Substitutions in a minibinder against NAD(P)H-dependent oxidoreductase subunit E

Our target is NAD(P)H-dependent oxidoreductase subunit E from a Bacillota bacterium, possibly just one domain of it: MAILMVSVCAGTSCHLLGNQAIVDVLENMPPSLQKQVKFGYTSCLGDCGEGPCVTIGDKVLKHASPERVLDMIKEELAAKK

We start from this 85-residue minibinder: SKSAVFKRLTKLVKGASPDTAEEVIDEMYNVGKTFLEAIGAKEAIKKLDALHKKAKAMLKEWGKPGAKTVLIIYRANIEDIIDNA

Predicted starting complex, target first:
Amino acid sequence: MAILMVSVCAGTSCHLLGNQAIVDVLENMPPSLQKQVKFGYTSCLGDCGEGPCVTIGDKVLKHASPERVLDMIKEELAAKK
Amino acid sequence: SKSAVFKRLTKLVKGASPDTAEEVIDEMYNVGKTFLEAIGAKEAIKKLDALHKKAKAMLKEWGKPGAKTVLIIYRANIEDIIDNA
Repeated sequence: MAILMVSVCAGTSCHLLGNQAIVDVLENMPPSLQKQVKFGYTSCLGDCGEGPCVTIGDKVLKHASPERVLDMIKEELAAKK
Repeated sequence: SKSAVFKRLTKLVKGASPDTAEEVIDEMYNVGKTFLEAIGAKEAIKKLDALHKKAKAMLKEWGKPGAKTVLIIYRANIEDIIDNA
């Protein structure tokens, strides 16, 4: 069973209000997704103007939203099959 | 079909507002339940019933600012129930 690593930017400039909805979704994903995904926080690596930023596997999603994060997670998991 | 159900759920979420969110939760429930009943998935219906109650509770707790997030979570969980039915 492959584990997909997801990192949510917690940097002050990328900012807390925009990424809380993303964290809420990640915490409430369906069980089948939750067992394939591990998520955590990371420092902002530099491009705060394009936040919220979420790293999904080895790809970076800029201007992230809860829906886009879920879609990309599903796409990445499907690609590994 | 499963694909048609998922498309309908997506349209419901996209068309929703904080003021219509509870109504949309009920319609999403009906869409999912109709499909699960059609395929005889009684255990999945029990899961959907529990999820429906949780979605309404989350909407009450998170209020209008969280309404869209509740719908996105609800859709993802309905789709998972259907996929595993």

The site on the target has two parts. One runs from Ala21 to Ser32 and includes helical Asp24, Val25 and Asn28, then a short loop at Met29 and Pro30. The other is a helical stretch bearing Pro66, Glu67, Leu70, Asp71 and Lys74. The binder meets both mainly through its fourth helix.

Everything we say about binding, structures and outcomes alike, comes from computed predictions and not from measurement. We compare each candidate with the current lead, the best design so far, beginning with the starting sequence.

1. We begin with three substitutions in helix 4: p.Arg75Gln, p.Asn77Tyr and p.Glu79Arg. The binder's Arg75 and Glu79 form salt bridges with target Glu67 and Lys74, while Asn77 hydrogen-bonds to the backbone of target Asn28 and rests on Pro30. Together, the changes are predicted to destabilize the complex greatly, so we keep the starting design. No reliable binding arrangement emerges. Lost charge pairs or the bulk of tyrosine could be responsible, but we cannot separate them here.

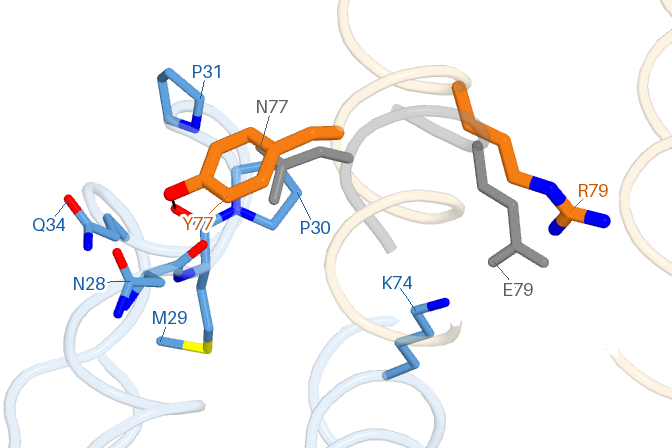
The sites of p.Asn77Tyr and p.Glu79Arg, with old side chains in gray, new ones in orange, and target residues including Asn28, Pro30 and Lys74 in blue. These views use one predicted model apiece and draw its polar contacts as dashes; the discussion ignores those that don't recur across predictions.

2. Next, p.Lys54Ser shortens a helix 3 residue that only grazes target Asn28. Predicted stability is essentially unchanged, and we leave the substitution behind. Serine makes no lasting contact, which suggests that the lysine's light touch contributes little.

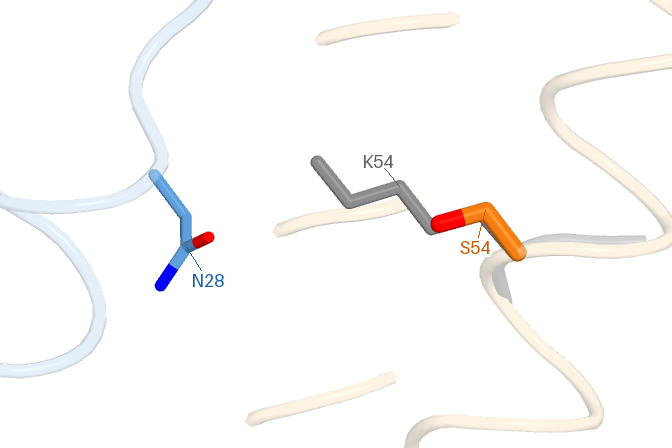
The p.Lys54Ser substitution beside target Asn28.

3. With p.Ile73Asn, an amide replaces a helix 4 side chain that lies against target Val25 and Asn28. The prediction is a severely destabilized complex, and isoleucine stays. The binder can no longer be placed with confidence. A likely reason is that asparagine offers less nonpolar surface to the target's valine and is costly to bury without hydrogen-bond partners.

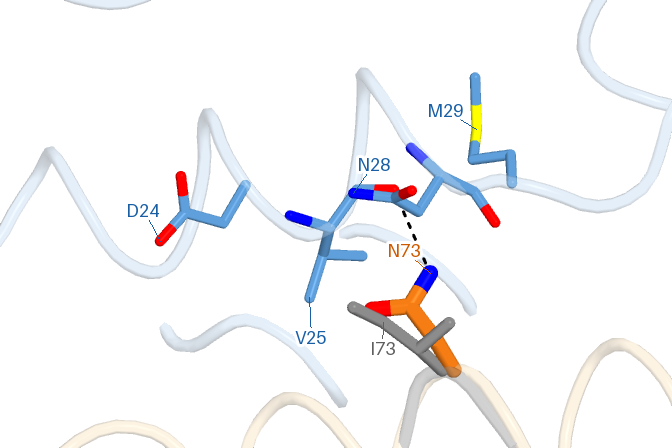
The p.Ile73Asn substitution with target Asp24, Val25, Asn28 and Met29.

4. Now take p.Asn77His, at the helix 4 residue that bonds to the backbone of target Asn28 and touches Pro30. This is predicted to stabilize the complex, and the candidate becomes the current lead. Histidine keeps both contacts and adds packing against target Met29, so its ring probably fills the space by the loop more fully. The gain comes even though binder Arg75 loses its salt bridge to target Glu67.

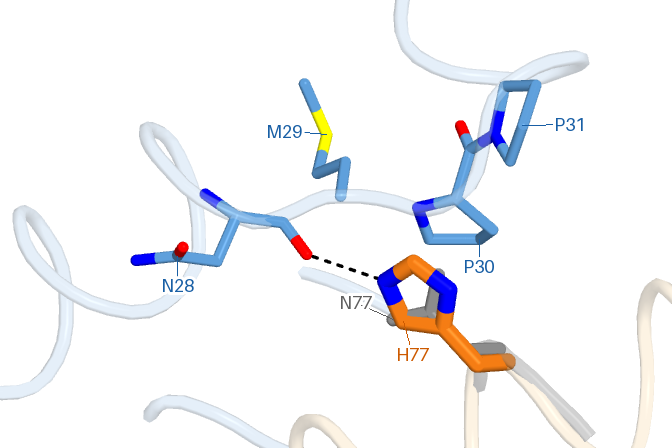
The p.Asn77His substitution alongside target Asn28, Met29, Pro30 and Pro31.

5. Binder Ile72, also in helix 4, sits against target Pro66 and Glu67, and p.Ile72Met gives it a longer, unbranched chain. The complex is predicted to be destabilized, so we retain isoleucine. Methionine touches the same residues, and binder Arg75 even gains salt bridges to target Glu67 and Asp71. The contacts therefore do not explain the loss, though a flexible methionine may cost more to hold in place.

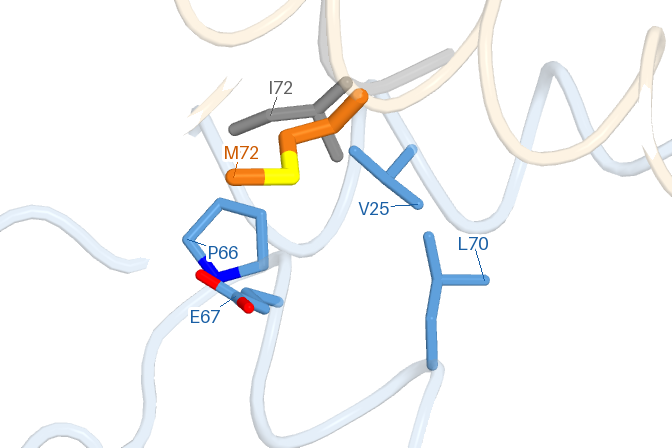
The p.Ile72Met substitution among target Val25, Pro66, Glu67 and Leu70.

6. This candidate combines p.Trp62Asn, p.His77Val and p.Glu79Trp. In the current lead, Trp62 of helix 3 leans on target Asp24, His77 engages target Asn28 through Pro30, and Glu79 pairs with target Lys74. A large destabilization is predicted, and we keep none of them. There is no dependable pose to inspect. Valine cannot make a side-chain hydrogen bond and tryptophan cannot make a salt bridge, so either may contribute, as may the loss of the ring at 62.

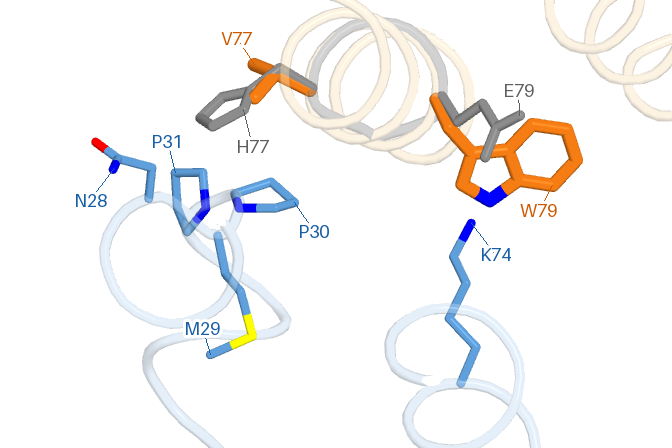
The p.His77Val and p.Glu79Trp substitutions laid onto the earlier design's pose, with target Asn28 through Pro31 and Lys74.

7. Here p.Glu79Leu alone puts a nonpolar side chain in place of the helix 4 partner of target Lys74. It is predicted to destabilize the complex, and glutamate remains. Leucine finds no steady partner, while binder Arg75 regains its bridge to target Glu67. We can infer that this restored pair does not make up for the one with Lys74.

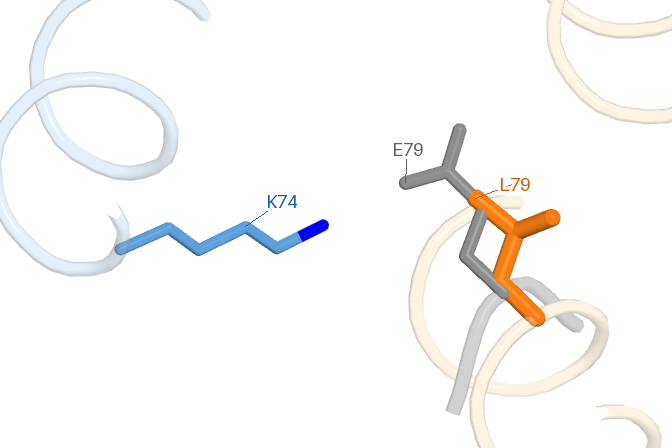
The p.Glu79Leu substitution near target Lys74.

8. We turn to p.Val24Ala in helix 2, with p.Lys53Thr and p.Ala55Ser in helix 3. None of the original residues consistently touches the target. The modelled complex is about as stable as before, and the current lead stands. The replacements make no steady contact either, which probably explains the neutral result.

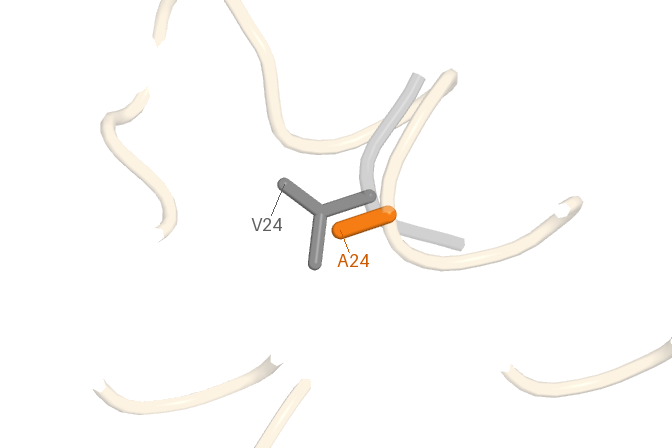
The p.Val24Ala substitution, with no target residue close enough to draw.

9. Consider p.Trp62Leu, p.Asp80Glu and p.Asn84His together. Binder Trp62 rests on target Asp24; in helix 4, Asp80 touches target Pro30 and hydrogen-bonds to Ser32, which Asn84 just brushes. Predicted stability hardly moves, so the set is not adopted. Leu62 only skims Asp24 and His84 has no steady contact, but Glu80 lies against Pro30 and Ser32, bonding to the serine's backbone and side chain. Binder Met58 also meets target Asn28, and binder Arg75 again pairs with target Glu67. Gains and losses may cancel.

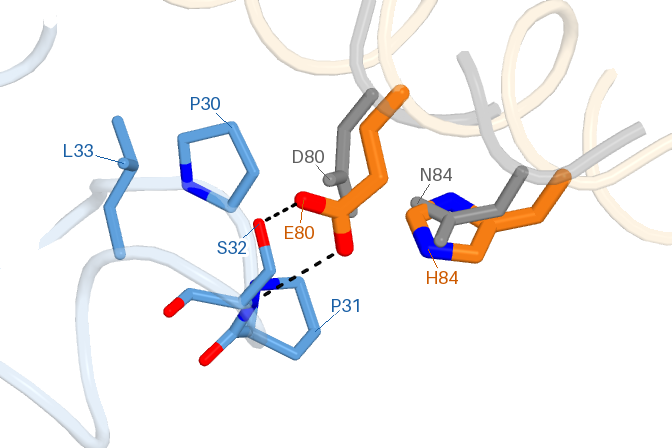
The p.Asp80Glu and p.Asn84His substitutions with target Pro30, Pro31, Ser32 and Leu33.

10. The substitutions p.Ala4Asp, p.Thr34Asp and p.Leu51Ala fall in helices 1, 2 and 3, at positions without regular target contact. They are predicted neither to stabilize nor to destabilize the complex, and we set them aside. The new residues also stay off the target, so the added charges apparently find nothing to engage.

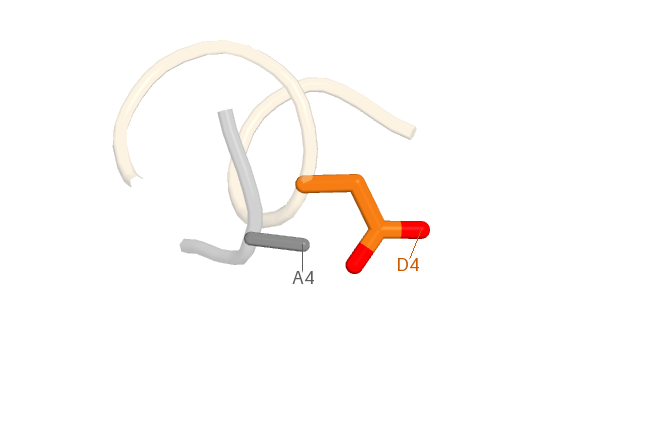
The p.Ala4Asp substitution, with no target residue within drawing range.

11. In helix 2, p.Glu22Asp shortens an acidic side chain that has no steady partner on the target. The prediction stays level, and we keep glutamate. Aspartate has no partner either, and preserving the charge outside the interface presumably disturbs little.

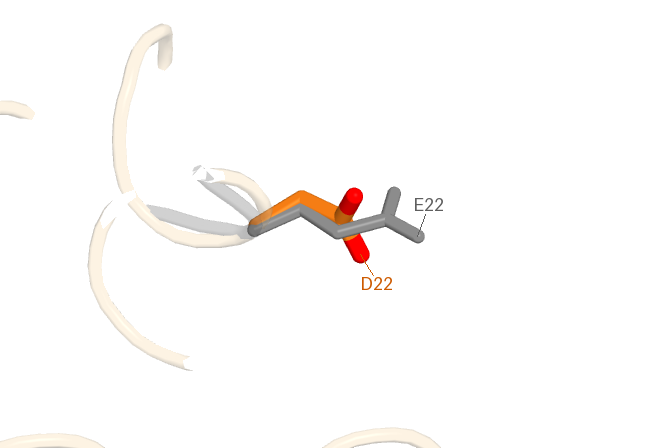
The p.Glu22Asp substitution, without any target residue near enough to show.

12. Near the end of helix 4, p.Asn84Asp places a charge on a residue in glancing contact with target Ser32. We see no appreciable change in computed stability, and asparagine stays. Aspartate makes no persistent contact, consistent with a minor role for this edge position.

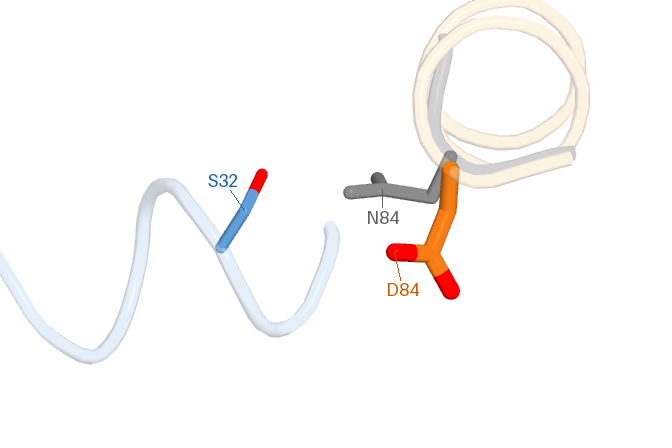
The p.Asn84Asp substitution next to target Ser32.

13. Three basic residues arrive together: p.Val5Arg in helix 1, and p.Asp19Lys and p.Gly66Lys in loops. None of the old residues holds a contact with the target. The combination is predicted to stabilize the complex, and all three pass into the current lead. Binder Lys66 forms a salt bridge with target Asp24, whereas Arg5 and Lys19 remain unengaged. That bridge is a plausible explanation, but no candidate isolates it, and the shift in overall charge could also matter.

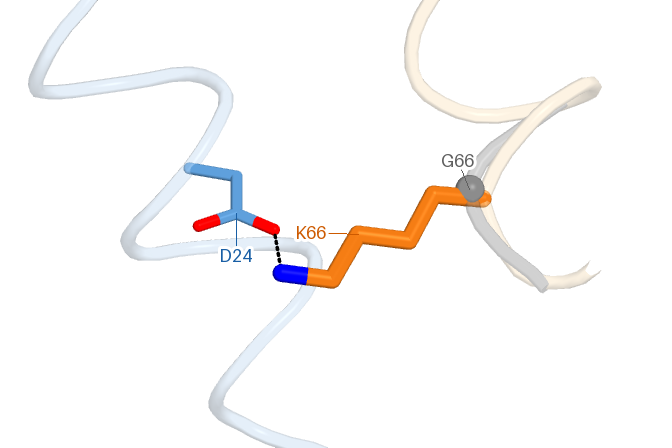
The p.Gly66Lys substitution with target Asp24.

14. Another basic residue comes with p.His52Arg, at a helix 3 position lacking steady target contact. The complex is predicted to be about equally stable, so histidine is retained. Arginine does not engage the target either, suggesting that extra positive charge is not enough in itself.

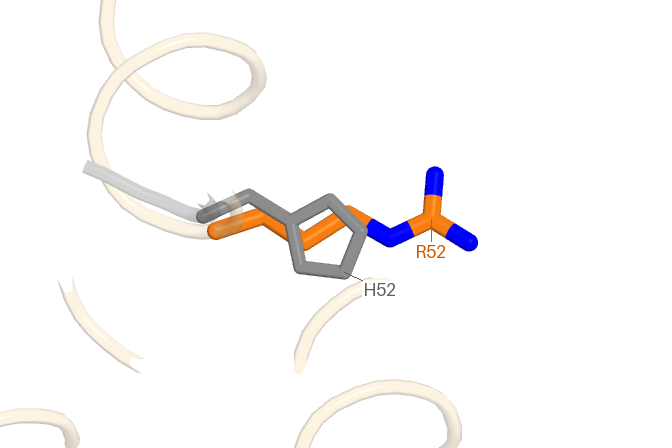
The p.His52Arg substitution, with the target too distant to be drawn.

15. We return to the helix 4 glutamate that pairs with target Lys74, now making p.Glu79Arg on its own. This is predicted to destabilize the complex sharply, and we discard it. Arginine brings a positive charge close to the target's lysine. Trading attraction for repulsion would explain why the penalty exceeds that of leucine, which simply removes the charge.

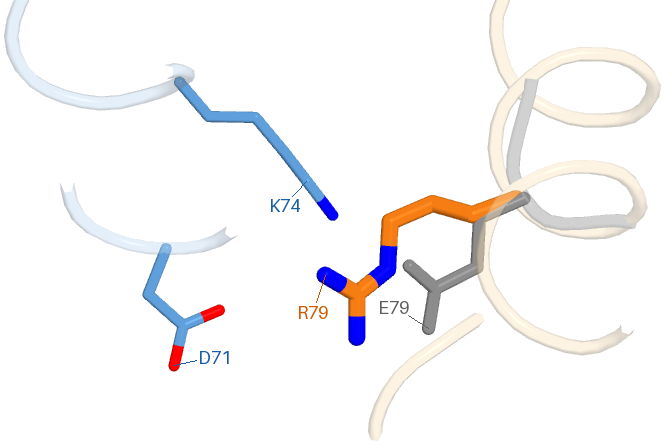
The p.Glu79Arg substitution with target Asp71 and Lys74.

16. In helix 1, p.Lys7Arg exchanges one basic residue for another, where lysine makes no sustained target contact. Stabilization of the complex is predicted, and this candidate takes over as the current lead. Arg7 forms a salt bridge with target Asp71, although it also approaches the like charge of target Lys74. Its longer reach and broad guanidinium group probably allow a pairing that outweighs the repulsion.

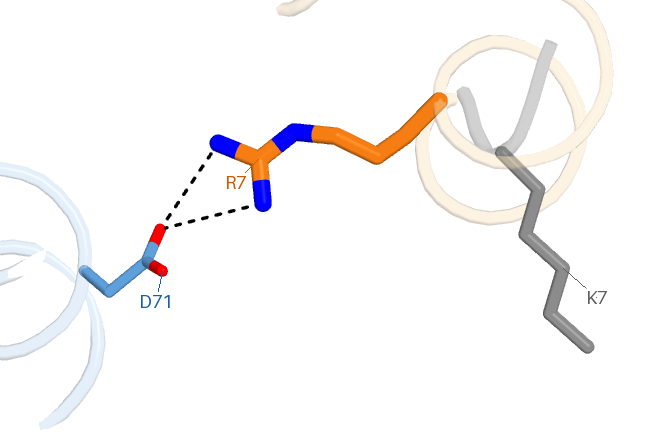
The p.Lys7Arg substitution beside target Asp71.

17. Now we alter helix 4 with p.Ile73Leu, p.Glu79Asp and p.Asp80Pro. Binder Ile73 lies on target Val25 and Asn28, Glu79 pairs with target Lys74, and Asp80 touches target Pro30 while bonding to the backbone and side chain of Ser32. The set is predicted to destabilize the complex heavily and is dropped. No trustworthy pose remains. Proline may distort the helix as well as removing those hydrogen bonds, aspartate may be too short, and leucine may fit differently, but we cannot apportion the loss.

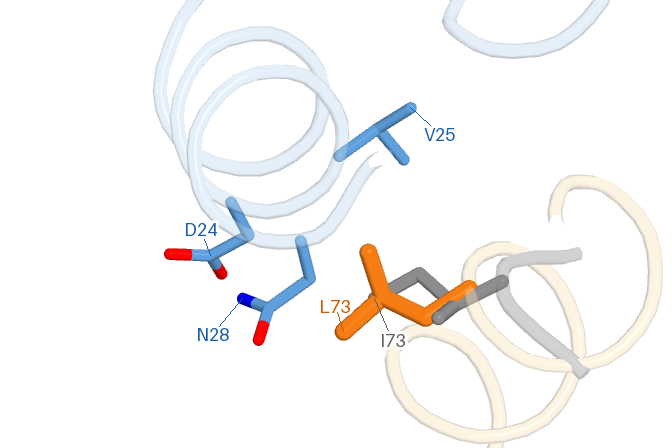
The p.Ile73Leu substitution laid onto the earlier design's pose, with target Asp24, Val25 and Asn28.

The best design overall is candidate 16, which carries p.Val5Arg, p.Lys7Arg, p.Asp19Lys, p.Gly66Lys and p.Asn77His. Its interface is modelled with confidence, and its complex is predicted to be far more stable than the starting one.

Here is its sequence: SKSARFRRLTKLVKGASPKTAEEVIDEMYNVGKTFLEAIGAKEAIKKLDALHKKAKAMLKEWGKPKAKTVLIIYRAHIEDIIDNA

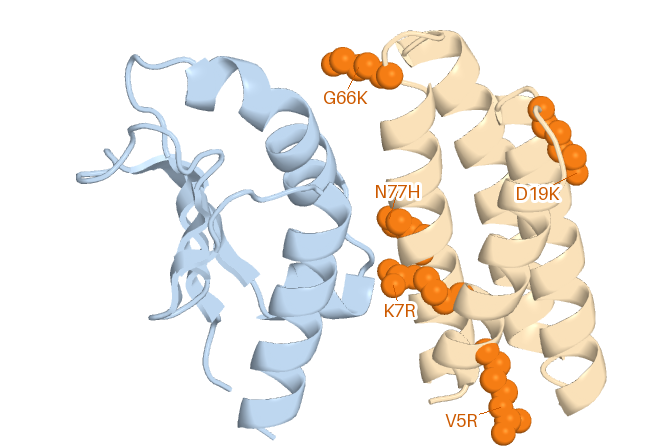
The whole final complex, with the target in pale blue, the binder in pale orange, and side chains that differ from the start as orange spheres.

So what does this target want? The predictions favor a helix with branched, nonpolar side chains at the interface: Ile72 against target Pro66 and Glu67, and Ile73 against target Val25 and Asn28. At binder position 77 they favor histidine, which both bonds to the backbone of target Asn28 and covers Met29 and Pro30. At 79 they favor glutamate, opposite target Lys74. Binder Ala76 and Asp80 complete the packing on target Pro30, with Asp80 also bonding to Ser32, and binder Trp62 covers target Asp24 and Asn28, though none of these three is tested alone.

Around that core, the predictions favor basic side chains that reach the target's acids: Arg7 for Asp71 and, less certainly, Lys66 for Asp24. The bridge from binder Arg75 to target Glu67 appears dispensable, and changes that stay clear of the target generally do little. The predictions argue against asparagine at 73, methionine at 72, and removing or, above all, reversing the negative charge at 79. They also counsel caution about replacing several of helix 4's central contacts at once.